# Side-chain swaps in a minibinder against thioredoxin

The target is thioredoxin from Fomitopsidaceae.

Target sequence: MTPVFRQSRPQVRSFHSTLRRDEIIKQANAETFRKAISNKDRTVIVDFYADWCQPCKVLAPVLEKVVKNPEMKTSTGTPVDLVTVNADEEADLAAEFDVRALPTVMAFREGKPVGKFAGAFPEADVRAFVERV

Starting minibinder: DRIERIVERSLEIFSYFGETGDEEKALEMMRELRKKNPLTIREKGYIGNKGYDYMKENGISLNFYIKVDQIVAQ

Structure prediction before any mutation:
């Protein structure tokens, strides 16, 4: 069966523009975190940090750069968002996810963790992490 | 105290790398230090902050610092 769409598909240019995710939610509280990670169509990268943590400050701009790349996709082809959580302000949330070092980065899909790393990483390794989750 | 001795040792490893360029040996020394010393979140952060300051003051590569931080965070 030849697909009906090959000759007359509507232009999807605005769809690509609105689907390019550079959604970054900084300093999320628990409610914002819960809403963000429940997304069925996107993978949410969560950065647990603290203000006194210098390695956290090394990682943060790398994570932003990776997430802002509109071509960034996971192993399942989902685009990514970034949420940052201050572990001192959200200690119960950090404890729930067994955060034992800062920074800790977790990837969530459909409300479930699908990947984790701790410590600062260079851009290439952060890209590799996102691509394999 | 205990954390200051761990910090002192970690900075000696940075100095060793700075003098010799032997990254593999320096990282192995760091892994051994980490293995011997259980650390809390704040202790890991304190060591990481001190390593950053040393790196900036002494021109140690950011790439080496990052690899050390990965070990400390384990």
């Amino acid at each position: 069966m030849t697909p009906v769409f090959r000759q007359s598909r509507p232009q999807v240019r605005s769809f690509h523009s609105t689907l390019r995710r550079d959604e970054i939610i900084k300093q999320a509280n628990a409610e914002t975190f819960r809403k963000a990670i429940s997304n069925k169509d996107r993978t949410v990268i969560v950065d647990f940090y603290a203000d006194w943590c210098q390695p956290c400050k090394v990682l943060a701009p790398v994570l932003e750069k990776v997430v802002k790349n509109p071509e960034m996709k996971t192993s399942t082809g989902t685009p990514v968002d970034l949420v940052t959580v201050n572990a001192d302000e959200e200690a119960d949330l950090a404890a729930e996810f067994d955060v034992r070092a800062l920074p800790t980065v977790m990837a969530f899909r459909e409300g479930k963790p699908v990947g984790k790393f701790a410590g600062a990483f260079p851009e290439a390794d952060v890209r590799a992490f996102v691509e394999r989750v | 105290d205990r954390i200051e001795r761990i910090v002192e040792r970690s900075l000696e490893i940075f100095s060793y790398f700075g003098e010799t360029g032997d990254e593999e040996k320096a990282l192995e020394m760091m892994r051994e230090l980490r293995k011997k010393n259980p650390l809390t979140i704040r202790e890991k952060g304190y060591i990481g902050n001190k390593g950053y300051d040393y790196m900036k003051e002494n021109g140690i590569s950011l790439n080496f610092y990052i690899k050390v931080d990965q070990i400390v965070a384990q």

Every structure and effect on binding here is a computer prediction, not a measurement.

## Helix 3 and positions beyond it

Q: What does T40S do, in the binder's loop before helix 3?

A: Predicted binding is much stronger, and this design becomes the incumbent, the one each new swap is made on and compared with. Serine keeps threonine's hydroxyl and drops its methyl. Neither makes steady contact with the target, so the contacts leave the gain unexplained.

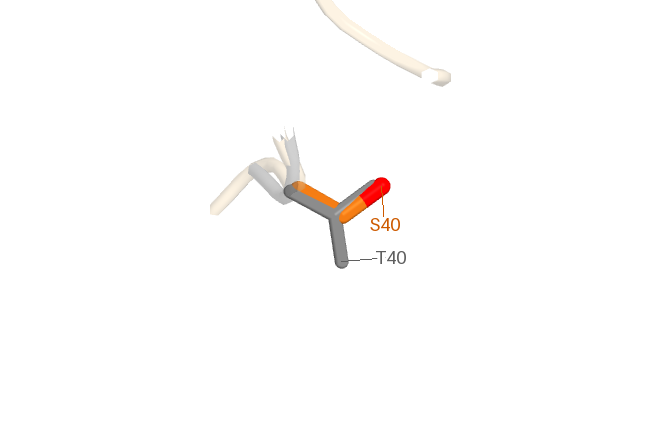
T40S, with no target residue near enough to draw; close-ups show the old side chain gray, the new one orange and target residues blue. Only one of the repeated predictions is pictured each time, with dashes for its possible hydrogen bonds; a bond that most other predictions lack is treated as absent in the text.

Q: What about R42W, in helix 3?

A: It is a far poorer predicted binder and is dropped. Arg42 lies against the target's Trp52 and forms a salt bridge with its Asp88. With tryptophan, no reliable complex emerges. A rigid double ring may not fit where a flexible, charged chain does.

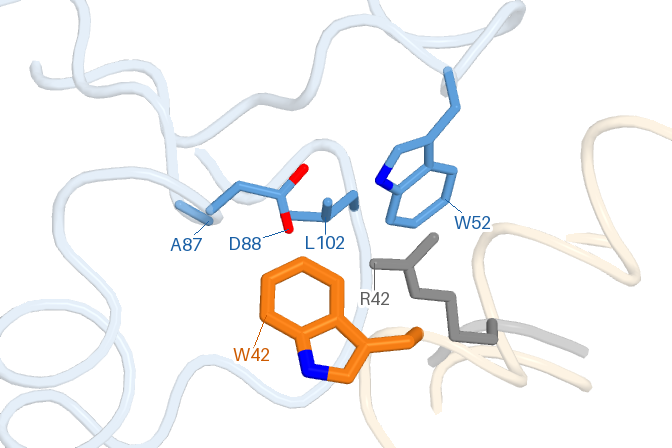
R42W beside the target's Trp52, Ala87, Asp88 and Leu102.

Q: Does S15N, over in helix 1, matter?

A: The variant is predicted to bind more weakly, so Ser15 stays. Neither residue touches the target consistently, and the contacts offer no reason for the loss.

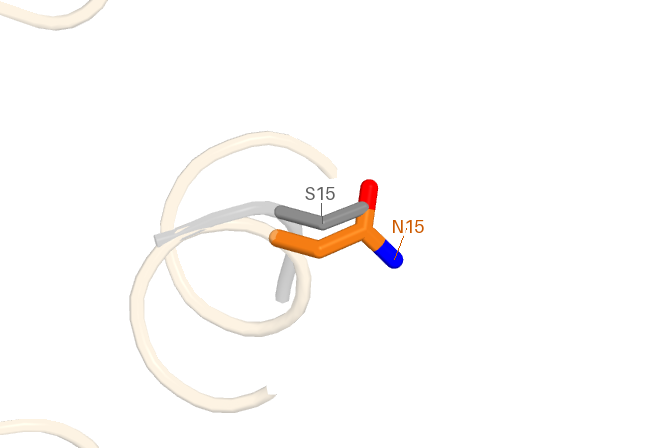
S15N, with no target residue close enough to show.

Q: How does A73I fare, near the end of helix 4?

A: Predicted binding is far weaker, and the swap is discarded. Ala73 rests on the target's Ala118, while isoleucine also reaches its Ala101. The binder gains other contacts too, but its Lys44, Ile66 and Asp69 lose their packing against the target's Ala101, Val58 and Pro55, respectively. The branched side chain probably nudges the binder out of its seat.

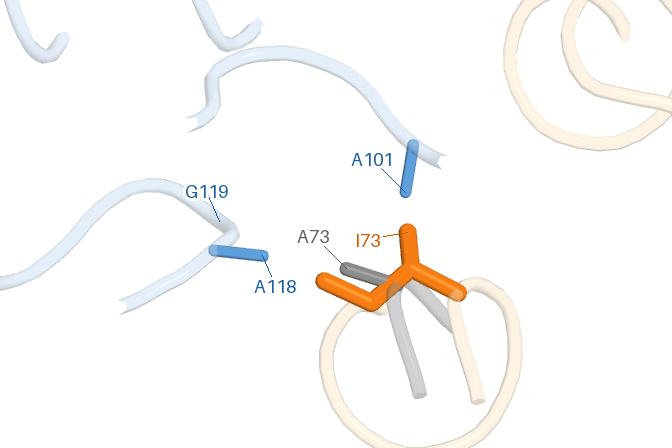
A73I with the target's Ala101, Ala118 and Gly119.

## The face toward the target's Trp52 and Val58

Q: What happens with G45V, in helix 3?

A: This is a better predicted binder and the new incumbent. Gly45 only grazes the target's Trp52, whereas valine nestles against its Trp52, Cys53 and Leu102, apparently filling a hydrophobic gap. The binder's Asp69 also gains packing against the target's Ala120. The gain comes even though the binder's Arg42 loses its salt bridge, which suggests that bridge is dispensable.

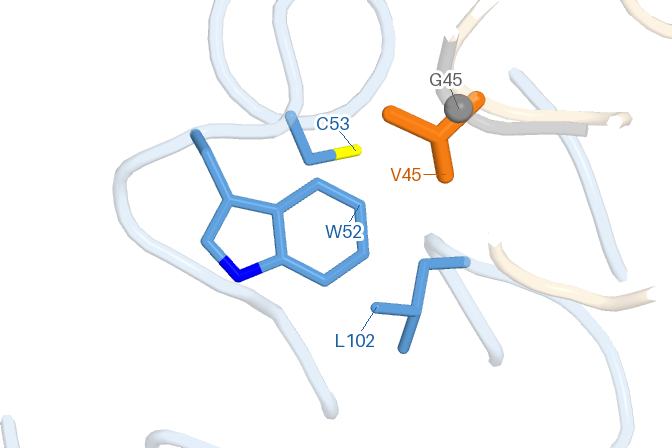
G45V with the target's Trp52, Cys53 and Leu102.

Q: And N49E, one helical turn along?

A: It is predicted to bind far more weakly, so Asn49 remains. Asparagine leans on the target's Gln54 and hydrogen-bonds to the backbone of its Trp52 and Gln54. The glutamate variant cannot be docked with confidence. Being longer, charged and unable to donate a hydrogen bond, glutamate probably cannot reproduce that arrangement.

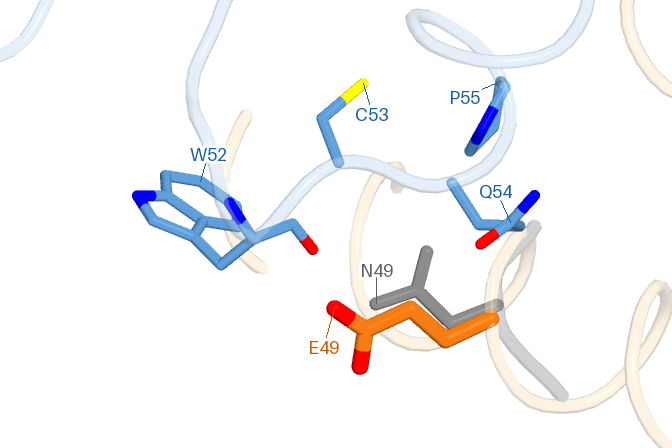
N49E, laid onto the earlier design's pose, with the target's Trp52, Cys53, Gln54 and Pro55.

Q: What comes of L62M, in helix 4?

A: Predicted binding is about the same, and the incumbent keeps Leu62. Both side chains merely brush the target's Val58, so trading hydrophobic residues of similar size seems to matter little here.

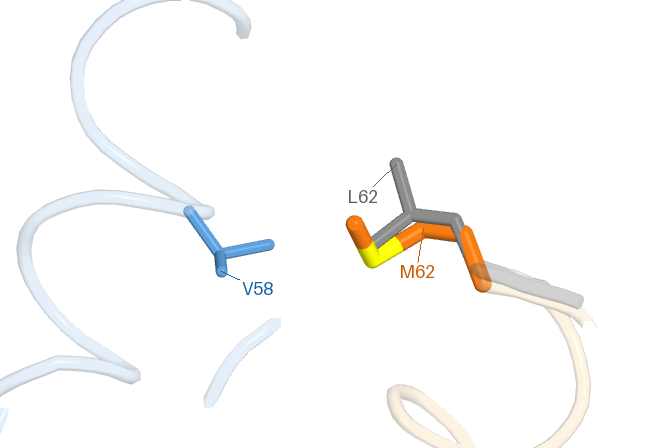
L62M near the target's Val58.

## Along the target's Arg100 and Ala120 loops

Q: How does the binder respond to I41E, in helix 3?

A: It becomes a much poorer predicted binder, and the swap is set aside. Ile41 lies along the target's Arg100, Ala101 and Leu102; with glutamate, the binder's placement is uncertain. Despite the nearby arginine, this spot appears to favor nonpolar contact, and burying a carboxylate is costly.

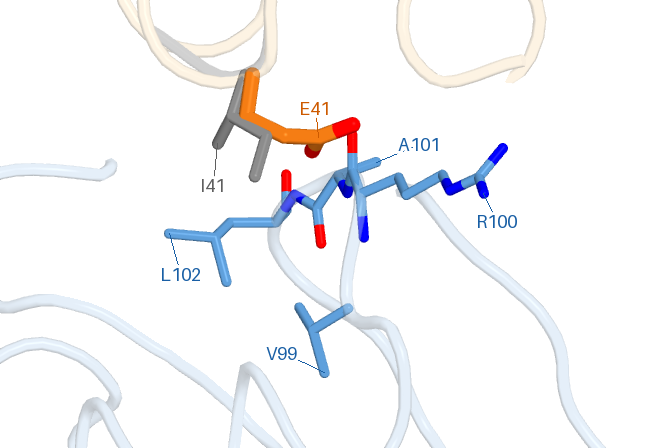
I41E, laid onto the earlier design's pose, with the target's Val99, Arg100, Ala101 and Leu102.

Q: What does A73L do in helix 4?

A: Predicted binding is much weaker, so alanine is retained. In place of Ala73's fit against the target's Ala118, there is no dependable binding pose. Leucine suits helices well, so its bulk is the likelier problem.

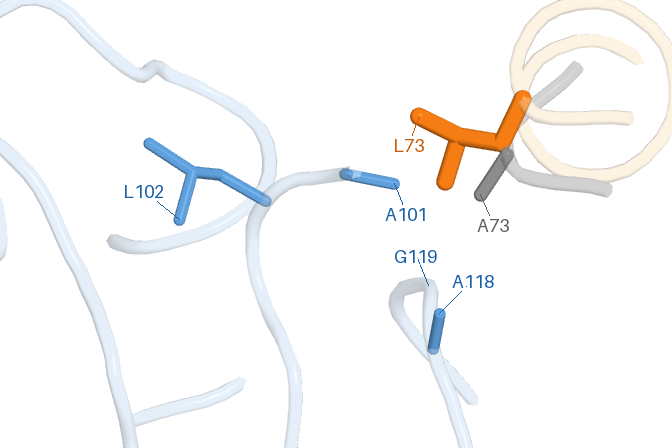
A73L with the target's Ala101, Leu102, Ala118 and Gly119.

Q: What about D69W, a turn earlier in that helix?

A: This variant is predicted to bind much more weakly and goes no further. Asp69 packs against the target's Pro55 and Ala120 and hydrogen-bonds to the Ala120 backbone. Tryptophan keeps the packing and adds the target's Gly119, but forfeits the hydrogen bond. The binder's Ile66 and Ala73 also lose touch with the target's Ala120 and Ala118, respectively. The indole may wedge the surfaces apart with no polar bond in return.

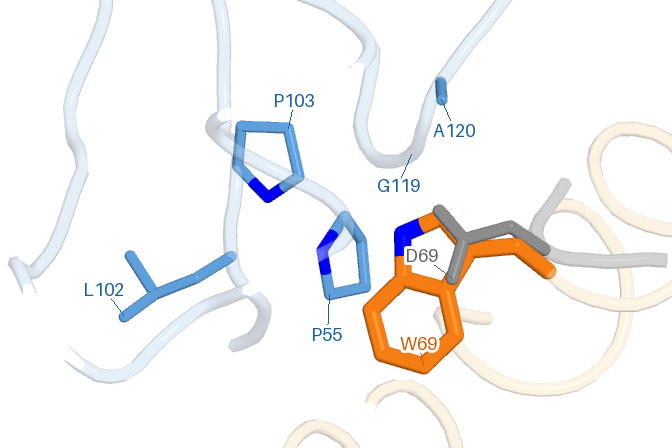
D69W with the target's Pro55, Leu102, Pro103, Gly119 and Ala120.

Q: Where does A73P lead?

A: To a far poorer predicted binder, which is not kept. Ala73 meets the target's Ala118, but the proline version finds no convincing pose. Proline's ring may crowd the site, and its missing backbone NH may distort the helix end.

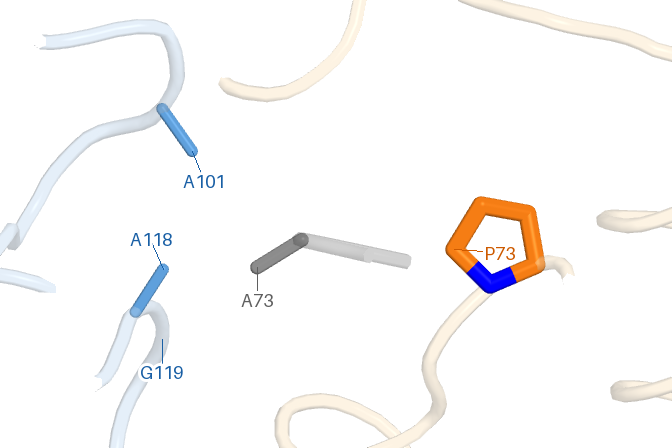
A73P, laid onto the earlier design's pose, with the target's Ala101, Ala118 and Gly119.

Q: How does Y65M, also in helix 4, turn out?

A: Predicted binding is far weaker, and Tyr65 stays. Tyrosine only skims the target's Gln54, Pro55 and Val58, and methionine makes no lasting contact. The binder's Tyr52 picks up the target's Pro55, but its Ile66 and Asp69 lose packing against the target's Ala120. The ring at 65 may therefore brace its neighbours.

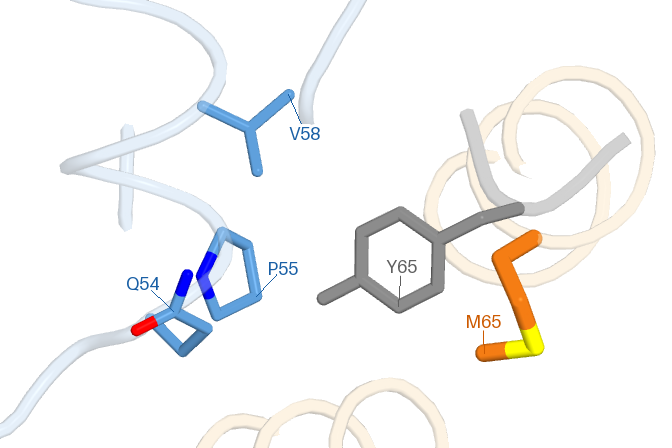
Y65M with the target's Gln54, Pro55 and Val58.

Q: Back in helix 3, what is the effect of I41Q?

A: The design is predicted to bind far more weakly, leaving the incumbent in place. Isoleucine's packing along the target's Arg100, Ala101 and Leu102 gives way to a glancing touch on its Val99. Glutamine is neutral, so polarity, even without charge, seems unwelcome.

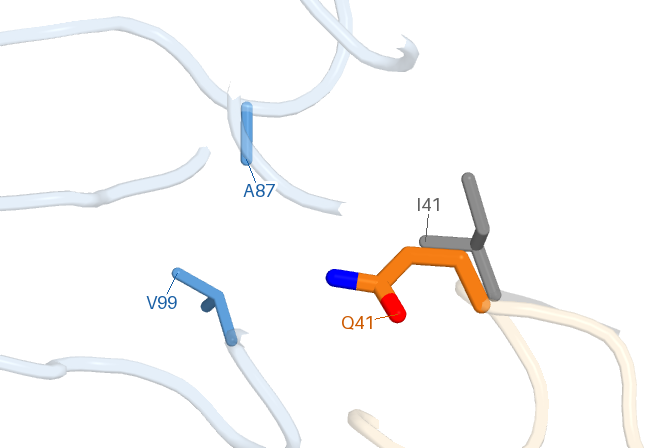
I41Q, with the old binder laid onto the new pose, near the target's Ala87 and Val99.

Q: And I41M?

A: Predicted binding is essentially unchanged, and Ile41 is carried on. Methionine covers the target's Arg100, Ala101 and Leu102 just as isoleucine does. Hydrophobic character appears to count for more than exact shape.

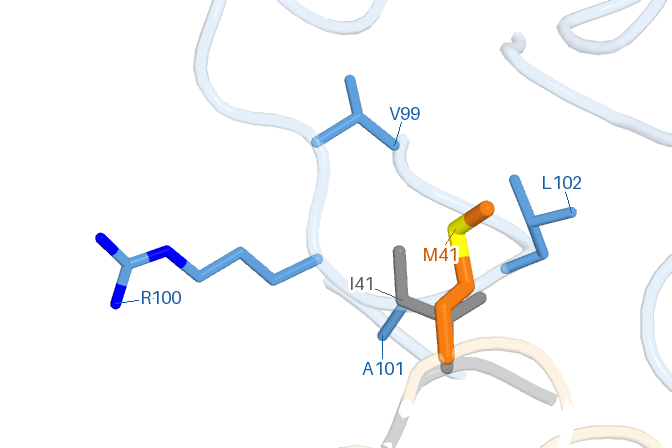
I41M with the target's Val99, Arg100, Ala101 and Leu102.

Q: What does D69Y bring to helix 4?

A: It is predicted to bind more tightly and takes over as the incumbent. Tyrosine gives up aspartate's contacts with the target's Ala120, keeps its Pro55, adds its Gly119 and hydrogen-bonds to the backbone of its Leu102. The binder's Ala73 loses contact with the target's Ala118, as it does with D69W. Unlike tryptophan, tyrosine replaces the lost hydrogen bond, presumably through its hydroxyl, and that may explain the difference.

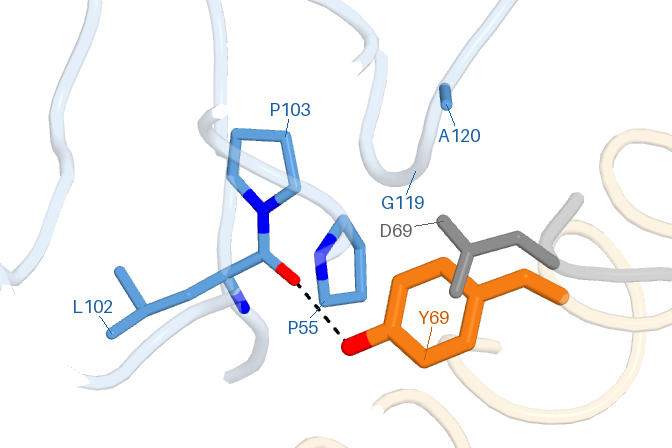
D69Y with the target's Pro55, Leu102, Pro103, Gly119 and Ala120.

## The rim of the interface and its hydrophobic contacts

Q: How does Q70R do, next along helix 4?

A: Predicted binding is weaker, so Gln70 is kept. Both residues lie against the target's Phe121, but arginine trades a hydrogen bond to the target's Ala120 backbone for a salt bridge with its Asp125. The binder's Ile66 also reaches the target's Pro122. A salt bridge that is probably exposed to water may be worth less than the backbone bond.

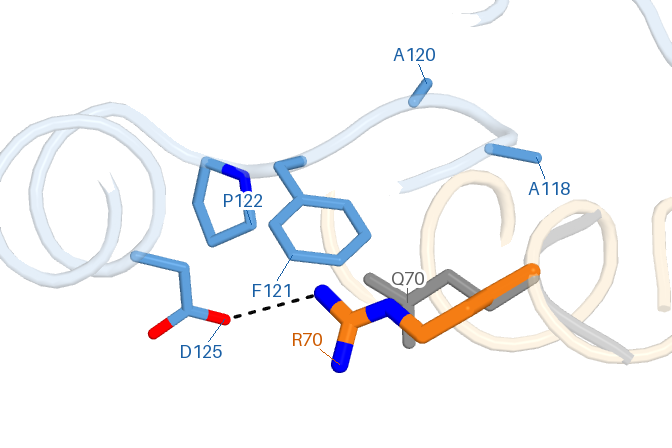
Q70R with the target's Ala118, Ala120, Phe121, Pro122 and Asp125.

Q: What follows from L62W?

A: The result is a poorer predicted binder, and leucine stays. Tryptophan presses against the target's Val58, which Leu62 hardly reaches. The contacts do not explain the loss, though they show that closer packing need not help.

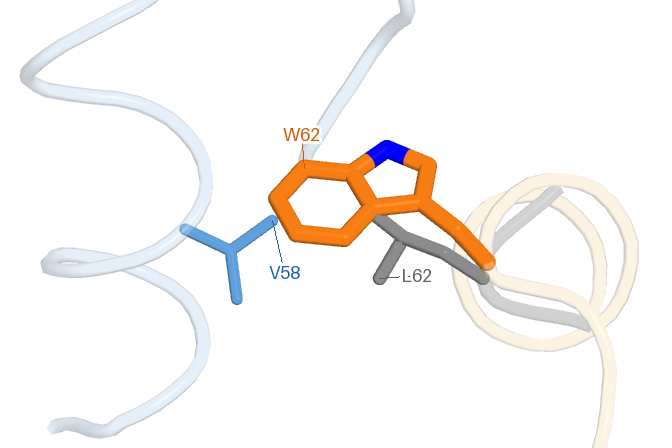
L62W beside the target's Val58.

Q: What happens with I41L, in helix 3?

A: Predicted binding hardly moves, and the incumbent stands. Leucine keeps isoleucine's contacts and adds the target's Val99. The binder's Arg42 regains its salt bridge to the target's Asp88, and its Val45 packs against the target's Leu102. These additions bring no clear benefit, and leucine looks like another acceptable hydrophobic choice.

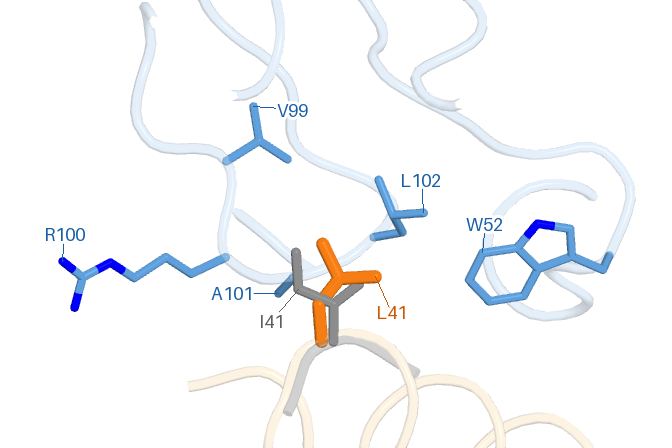
I41L with the target's Trp52, Val99, Arg100, Ala101 and Leu102.

Q: And I66F, in helix 4?

A: It is about as good a predicted binder as the incumbent, which keeps Ile66. Both residues sit against the target's Val58, Ala120 and Phe121, and phenylalanine extends to its Pro122. This patch seems to have room for a ring without rewarding one.

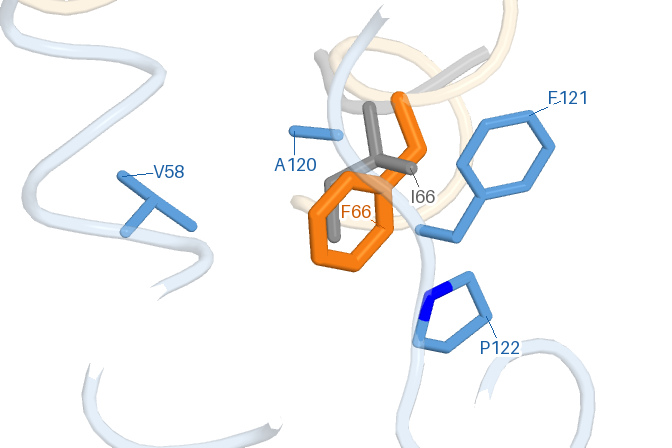
I66F with the target's Val58, Ala120, Phe121 and Pro122.

## The whole interface

The best design across these rounds carries T40S, G45V and D69Y. It is predicted to bind far more tightly than the starting minibinder, with a confidently modelled interface.

Final sequence: DRIERIVERSLEIFSYFGETGDEEKALEMMRELRKKNPLSIREKVYIGNKGYDYMKENGISLNFYIKVYQIVAQ

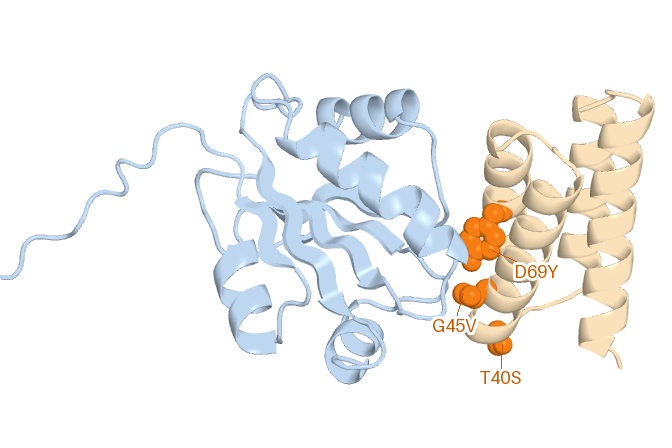
The final complex, with the target pale blue, the binder pale orange and side chains that differ from the start as orange spheres.

The predictions favor hydrophobic packing combined with hydrogen bonds to the target's backbone. In helix 3, binder position 41 calls for isoleucine, leucine or methionine against the target's Arg100 to Leu102. Valine at 45 and arginine at 42 meet the target's Trp52, and asparagine at 49 bonds to the backbone of its Trp52 and Gln54. The binder's Lys44, bonded to the target's Arg100 backbone, and its Tyr52, against the target's Gln54 and Val58, also contribute contacts but go untested.

In helix 4, the predictions favor isoleucine or phenylalanine at 66 against the target's Val58, Ala120 and Phe121. They prefer tyrosine at 69 and glutamine at 70, which bond to the backbone of the target's Leu102 and Ala120, respectively. Tyrosine at 65, alanine at 73 and leucine or methionine at 62 are worth keeping despite scant contact, as are serines at 15 and 40, for reasons the contacts do not reveal.

The choices to avoid, by these predictions, are polar side chains at 41, glutamate at 49, methionine at 65, arginine at 70, bulk or proline at 73, and tryptophan at 42, 62 or 69. Added contacts alone do not ensure stronger predicted binding, particularly when they cost a backbone hydrogen bond or unsettle neighbouring packing.